# Editing a minibinder against an arthropod CH domain

The target was a calponin-homology (CH) domain-containing protein from an arthropod, and the sequence used may be just one domain of it.

Target sequence: MHVSGFRKAQLKSRKPFWSFARSIHVIISSPVAKVNLSSPNSIKDMLLKWVKSKTKEYQNISIDNFSSSWANGLAFCALIHHFYPDAFDYFALNPKNRRANFELAFKVAEEKADICPLLEVDDMIMMQNKPDWKCVFTYVQSFYRRFQKVE

Starting binder, a 63-residue minibinder: MMKTLRNLIRKADDEALGLILLALDAVAKGGPADIMQAFEYAEAIKDKDDAKKFKKVIEKMTQ

The predicted pose of the binder on its target:
């Protein structure tokens, strides 16, 4: 069980019709994502599993949620570096250089992948170890949308 | 500006967040029918002020 944001009970109080019907568009385009159409929590679990698989060989990260795991910026760097390994040297990055890590990841994601820069560096710094999980989730979902057909 | 979108996402309950995510996916697809669908998702948001704000975000993203 993750430390934040993904507890099934937190997300399963009620299922409105449009959540069921419309969430299918994100999931149906992936065979792996067809598992449970009645649970919004399964969408978050699928995205977290996807991110883990793309970042499994990157040091100094442990991606367990969509909040504190992203607080030092290295998880974003690892995710974009997986798809663009020549864009920068991940293994020279320092977890303590939070601002620089965010700036690098967001810039590379926008320039190389046309990923909309939803997150703002000053906001991420201000939220310290508790970034807003909904904004992080939404931003990471845009990586999945951009790269879902890429190894 | 992304600030309005971030604020809408932060305030969203599960239902509204689902609609926002569906609308953003539709905007990314970018076809005329997809853009119309994004506005339909925004209109379904219960809070009328938030729906109006989100429709303006979609307008800016698609112009």
């Amino acid at each position: 069980m993750h430390v934040s944001g993904f507890r099934k009970a937190q997300l399963k109080s009620r299922k409105p019709f449009w959540s069921f019907a419309r969430s299918i568009h994100v999931i149906i385009s992936s065979p792996v994502a067809k598992v449970n159409l009645s649970s919004p929590n399964s969408i978050k679990d699928m995205l977290l599993k996807w991110v883990k698989s793309k970042t499994k060989e990157y040091q100094n990260i442990s991606i367990d949620n969509f909040s504190s795991s992203w607080a030092n910026g290295l998880a974003f760097c690892a995710l974009i570096h997986h798809f663009y390994p020549d864009a920068f040297d991940y293994f020279a990055l320092n977890p303590k250089n939070r601002r620089a890590n965010f700036e690098l990841a967001f810039k590379v994601a926008e320039e190389k992948a046309d990923i909309c820069p939803l997150l703002e560096v000053d906001d991420m710094i201000m939220m310290q170890n508790k970034p807003d999980w909904k904004c992080v989730f939404t931003y990471v979902q845009s990586f999945y949308r951009r790269f879902q057909k890429v190894e | 500006m992304m600030k309005t979108l971030r604020n809408l996402i932060r305030k969203a309950d599960d239902e509204a967040l689902g609609l926002i995510l569906l609308a953003l996916d539709a905007v990314a697809k970018g076809g005329p029918a997809d853009i119309m669908q994004a506005f339909e998702y925004a209109e379904a948001i219960k809070d009328k002020d938030d729906a109006k704000k989100f429709k303006k975000v979609i307008e800016k993203m698609t112009q």

The site centered on a target loop, C116 to E120, and a helical surface running from W133 to R146, with D123 and D132 nearby. Every structure and outcome described here was computed, not measured.

## Helix 1 and the target loop

The first variant changed R to G at position 6 and K to R at position 29, and modelled binding dropped sharply. In helix 1, the binder's R6 had hydrogen-bonded to the backbone of target L118, rested against L118 and C135, and formed a salt bridge with D123. K29 had no steady contact. The variant could not be docked confidently, probably because glycine offers none of arginine's interactions and tends to weaken helices.

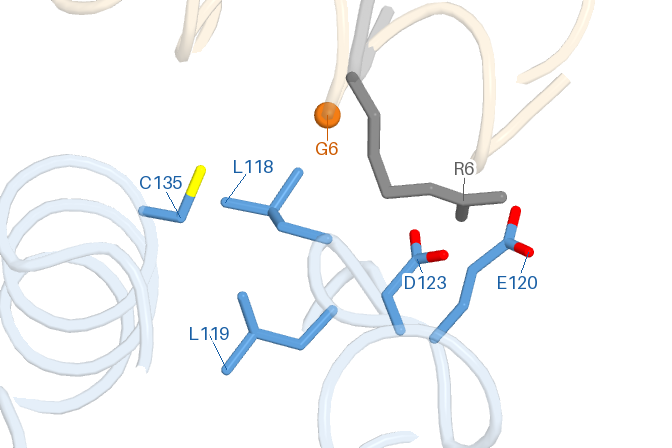
R to G at position 6, with the old side chain gray, the new one orange, and target residues including L118, D123 and C135 blue. Only one of the repeated predictions is pictured each time, with dashes for its possible hydrogen bonds; the text counts only contacts that most of the models share.

After M to K at position 2, again with R to G at position 6, predicted binding deteriorated badly. The binder's M2 had lain against target C116 and L118, and no reliable pose emerged. Lysine may suit that nonpolar patch poorly, but the loss of R6 could have been enough alone.

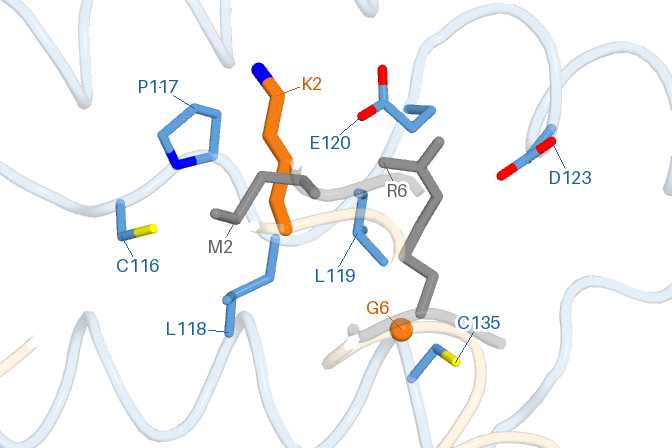
R to G at position 6 and M to K at position 2, near target C116, L118 and D123.

Introducing M to F at position 2 and A to D at position 28 raised predicted binding. In a shifted pose, F2 touched target C116 and P117, trading away the L118 contact. On helix 2, D28 kept alanine's contact with target R145 and added salt bridges to R145 and R146. A ring against proline and an acid beside arginines both make chemical sense, though neither was tested alone. This variant became the current lead.

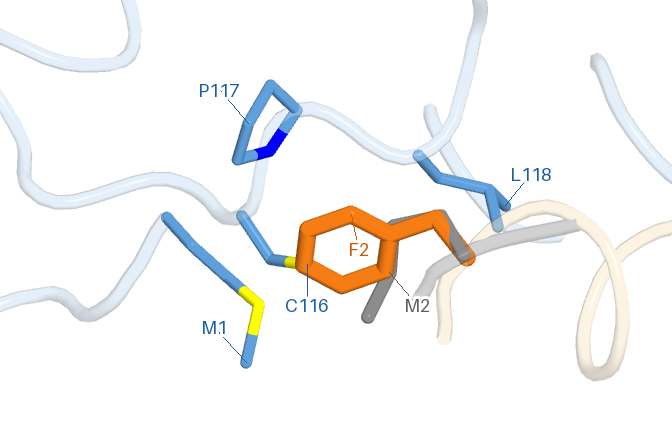
M to F at position 2, with the old binder laid onto the new pose near target C116, P117 and L118.

## Helix 2 and its surroundings

Under M to F at position 1 and L to I at position 22, computed binding was severely impaired. Position 1 had no steady contact either way. The binder's L22 had touched target V35, but I22 found no lasting partner, and D28 stopped packing against R145 as the pose moved. Isoleucine branches closer to the backbone, which may have spoiled the fit of helix 2.

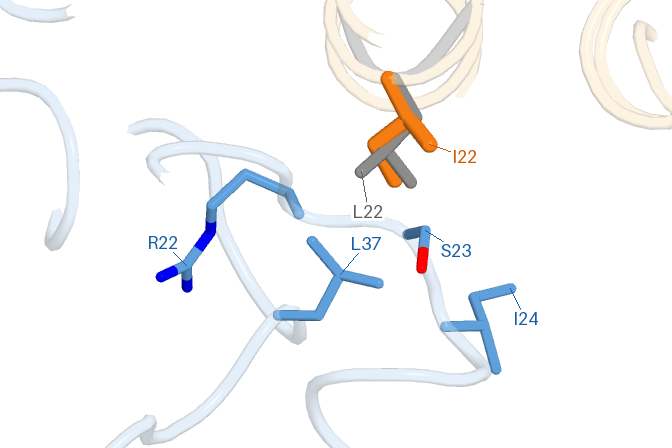
L to I at position 22, with the old binder laid onto the new pose near target S23, I24 and L37.

Together, K to D at position 11 and Y to F at position 41 gave a much lower predicted affinity. The binder's K11 had only grazed target K134, D11 made no steady contact, and neither did position 41 in either form. The binder adopted a different pose, which such sparse contacts do not explain.

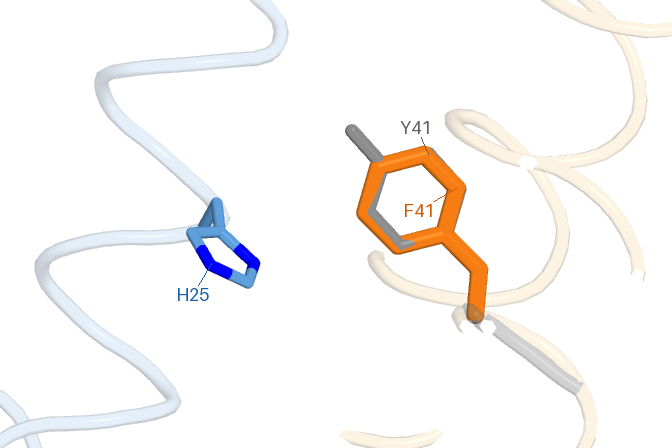
Y to F at position 41, with the old binder laid onto the new pose near target H25.

The next variant tried M to F at position 1 with D to Q at position 25, and binding fell in the model. Position 1 again stayed clear of the target, while Q25 lay against target R145 as D25 had, in a shifted pose. Removing a negative charge beside arginine may have cost some attraction, although D25 had shown no salt bridge.

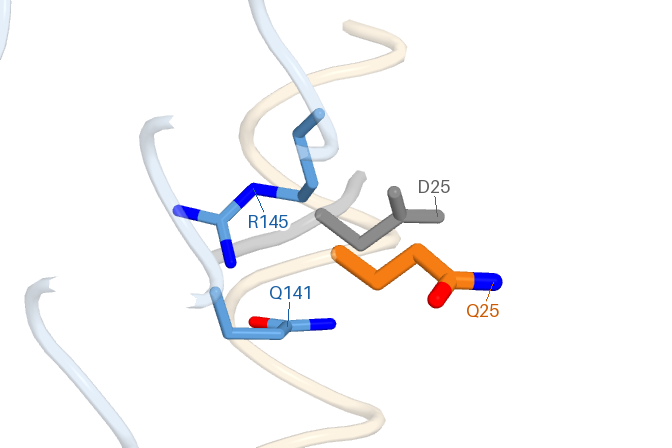
D to Q at position 25, near target Q141 and R145.

Predicted binding declined after A to L at position 44 and Q to V at position 63. Neither binder position, one in helix 3 and one at the chain's end, touched the target steadily before or after. The pose shifted, but the contacts offered no explanation.

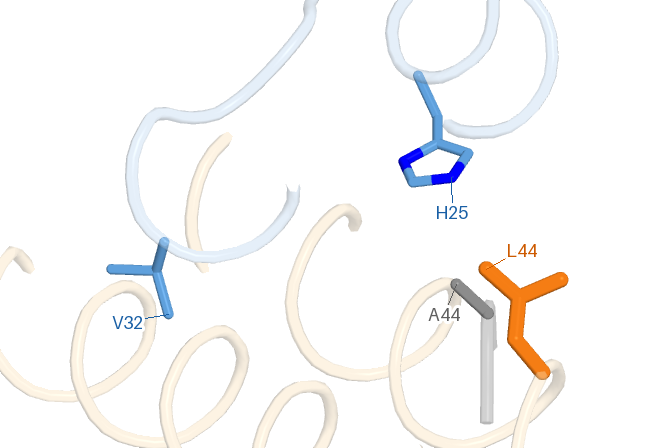
A to L at position 44, near target H25 and V32.

## Around K134 and R145

Introducing A to K at position 12 and L to A at position 24 greatly lowered expected binding. The backbone of binder A12, in the loop after helix 1, had hydrogen-bonded to target K134, while L24 had brushed T138 and R145. No dependable pose remained. The new lysine may have repelled K134, or the smaller residue at 24 may have loosened the binder's own packing.

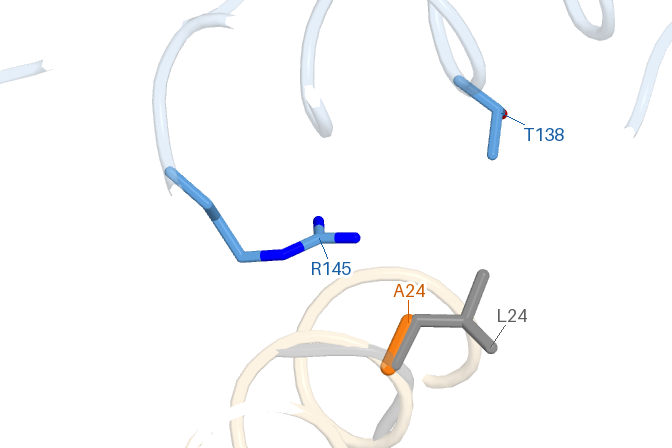
L to A at position 24, with the variant laid onto the earlier design's pose near target T138 and R145.

With R to Y at position 10 and D to Y at position 28, modelled binding was heavily impaired. The binder's R10 had formed a salt bridge with target D123, touched D132 and hydrogen-bonded through its backbone to K134. D28 had paired with R145 and R146. The model could not place the variant confidently, plausibly because bulky, neutral rings replaced complementary charges at both places.

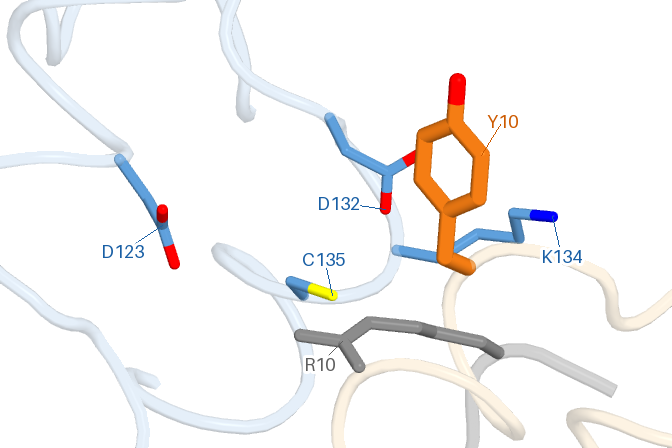
R to Y at position 10, near target D123, D132 and K134.

## Helix 1 and the binder's periphery

The combination of F to Y at position 2 and Q to L at position 63 conserved predicted affinity. Y2 lay on target C116 and P117 just as F2 had, suggesting room for a hydroxyl. As the pose shifted, the previously free position 63 grazed target K8, and binder L17 reached W133. With no clear gain, the current lead stayed.

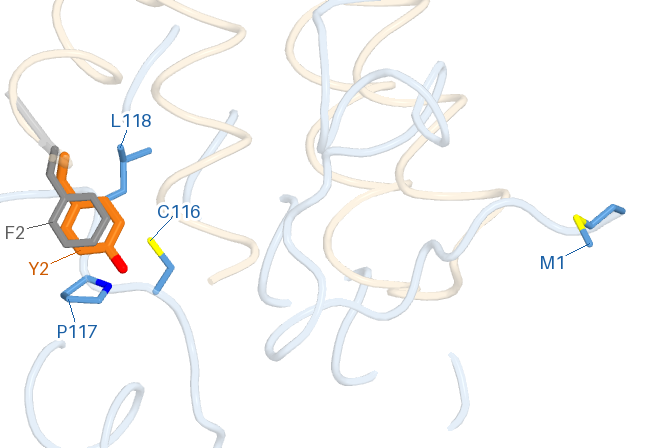
F to Y at position 2, near target C116, P117 and L118.

Another variant tried R to N at position 6 with T to E at position 62, and computed binding plunged. In the current lead, R6 held target L118 and C135 and formed salt bridges with both E120 and D123, whereas T62 had no steady contact. No trustworthy pose was found. Asparagine is polar but short and neutral, so this result and the glycine ones pointed to a need for arginine's reach and charge.

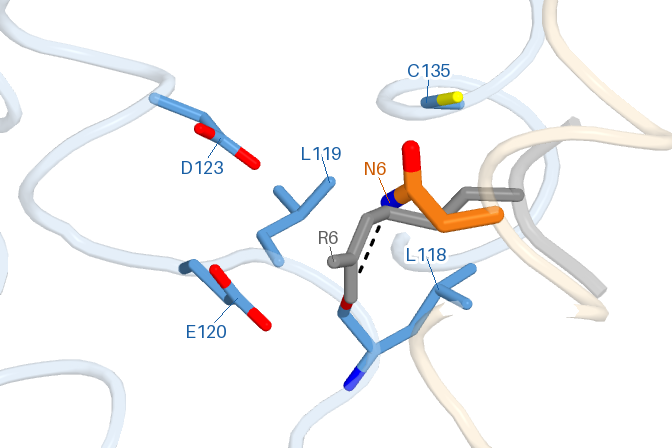
R to N at position 6, near target L118, E120, D123 and C135.

Predicted binding remained comparable after P to D at position 32 and T to L at position 62. These binder positions, in helices 3 and 4, made no lasting target contact in either form, which may explain the tolerance. The pose shifted, and the edits were not kept.

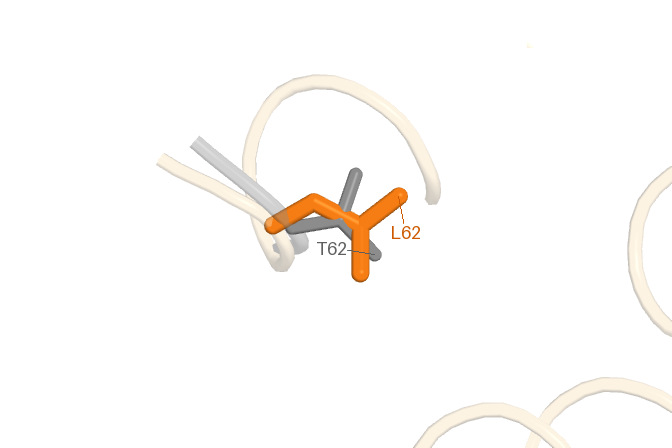
T to L at position 62, with the old binder laid onto the new pose and no target residue close enough to draw.

## The surface from W133 to F137

Introducing D to N at position 13 and L to F at position 17 raised predicted binding greatly. Loop position 13 had no steady contact before or after. On helix 2, L17 had touched only target K134, but F17 packed against W133, K134 and F137. The pose shifted, and binder I9 gained a backbone hydrogen bond to K134. A ring nestling among aromatics and lysine's hydrocarbon stem was the likelier cause, though N13 may have contributed. Both edits were carried into the current lead.

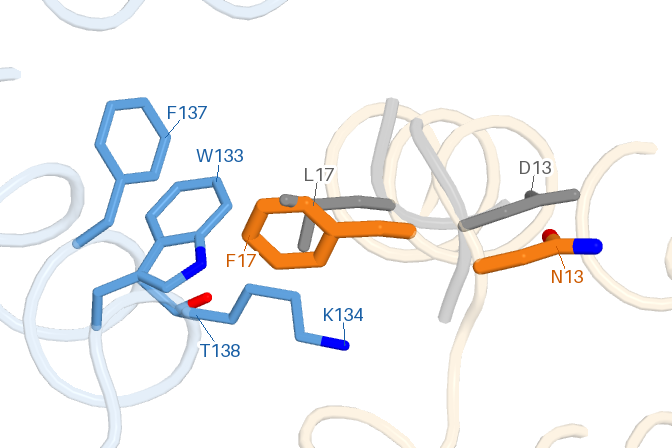
L to F at position 17 and D to N at position 13, near target W133, K134 and F137.

Under A to S at position 12 and A to K at position 44, modelled binding was preserved. S12 kept the backbone hydrogen bond to target K134 despite a pose shift, and position 44 still made no steady contact. A backbone bond needs no particular side chain, and small, neutral serine apparently fitted where lysine may not have. The current lead was unchanged.

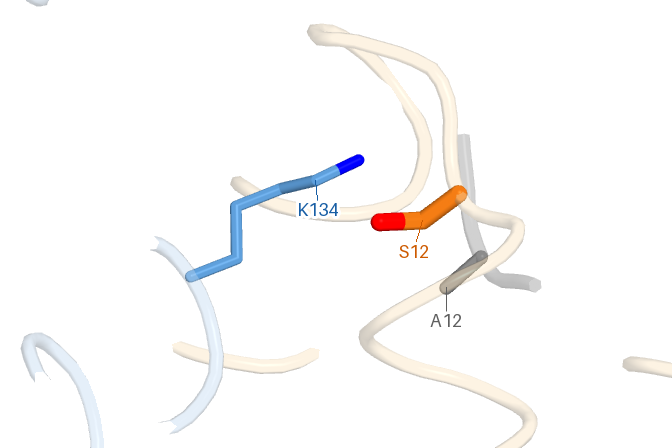
A to S at position 12, near target K134.

Made together, F to E at position 17 and D to I at position 25 severely compromised predicted affinity. The binder's F17 had lain among target W133, K134 and F137, and D25 against R145. The variant had no convincing pose. Glutamate probably suited the aromatic patch poorly, even with K134 nearby, while isoleucine removed the acid beside R145.

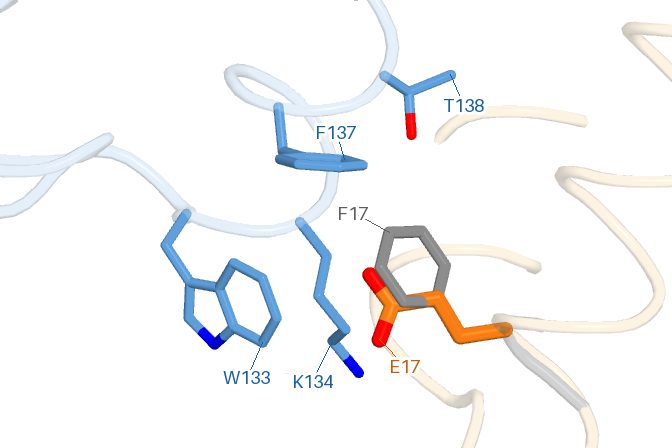
F to E at position 17, with the variant laid onto the earlier design's pose near target W133, K134 and F137.

A further variant tried F to I at position 2 with G to L at position 18, and binding dropped in the model. I2 kept target C116 and P117 and added L118, while the binder's L18 reached target I24 and L37, where glycine had made no steady contact. But as the pose shifted, R6 lost C135, D25 lost R145, and D28 lost its salt bridge with R146. The added bulk may have levered the binder away from more useful contacts.

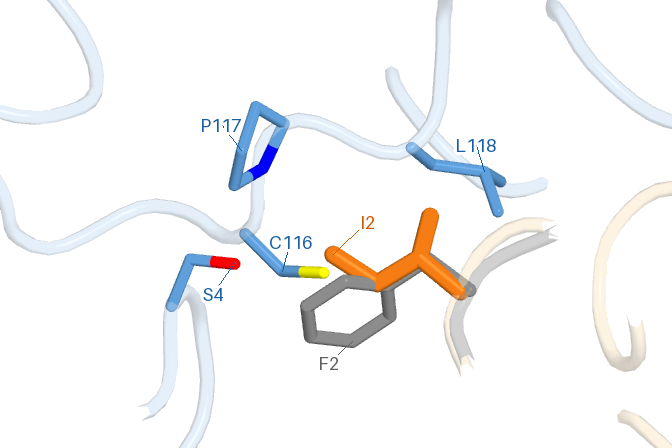
F to I at position 2, with the old binder laid onto the new pose near target C116, P117 and L118.

## What this target wants

The best design combined M to F at position 2, D to N at position 13, L to F at position 17 and A to D at position 28. It was predicted to bind far better than the starting binder, with a confidently modelled interface.

Best design: MFKTLRNLIRKANDEAFGLILLALDAVDKGGPADIMQAFEYAEAIKDKDDAKKFKKVIEKMTQ

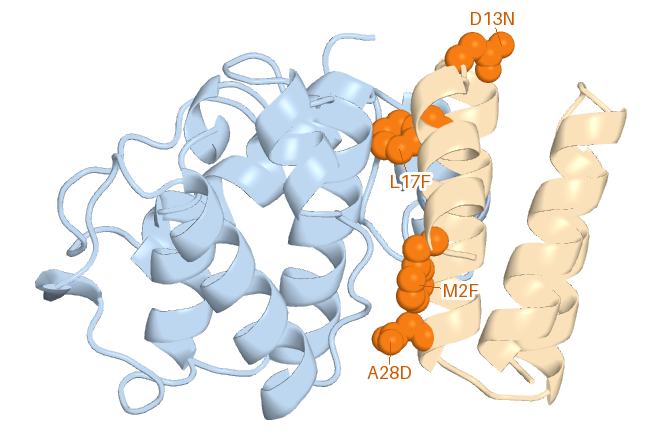
The whole final complex, with the target pale blue, the binder pale orange, and side chains that differ from the start as orange spheres.

On binder helix 1, the predictions favored an aromatic ring at position 2 against target C116 and P117, and arginine at 6 to engage L118, E120 and D123. They also supported keeping R10 beside target D132. Binder L5 and I9, never edited, supplied nonpolar contact with target L118, and the backbones of 9, 10 and a small residue at 12 bonded to K134.

On helix 2, they favored phenylalanine at 17 against target W133, K134 and F137, flanked by leucines at 21 and 22, and acids at 25 and 28 facing the target's R145 and R146 region.

Because edits came in pairs, these preferences remain inferences. The predictions argued against shortening R6, putting charge at 17, placing lysine at 12 or removing those acids, and they cautioned against bulk at 18 that might gain contacts at the expense of existing ones.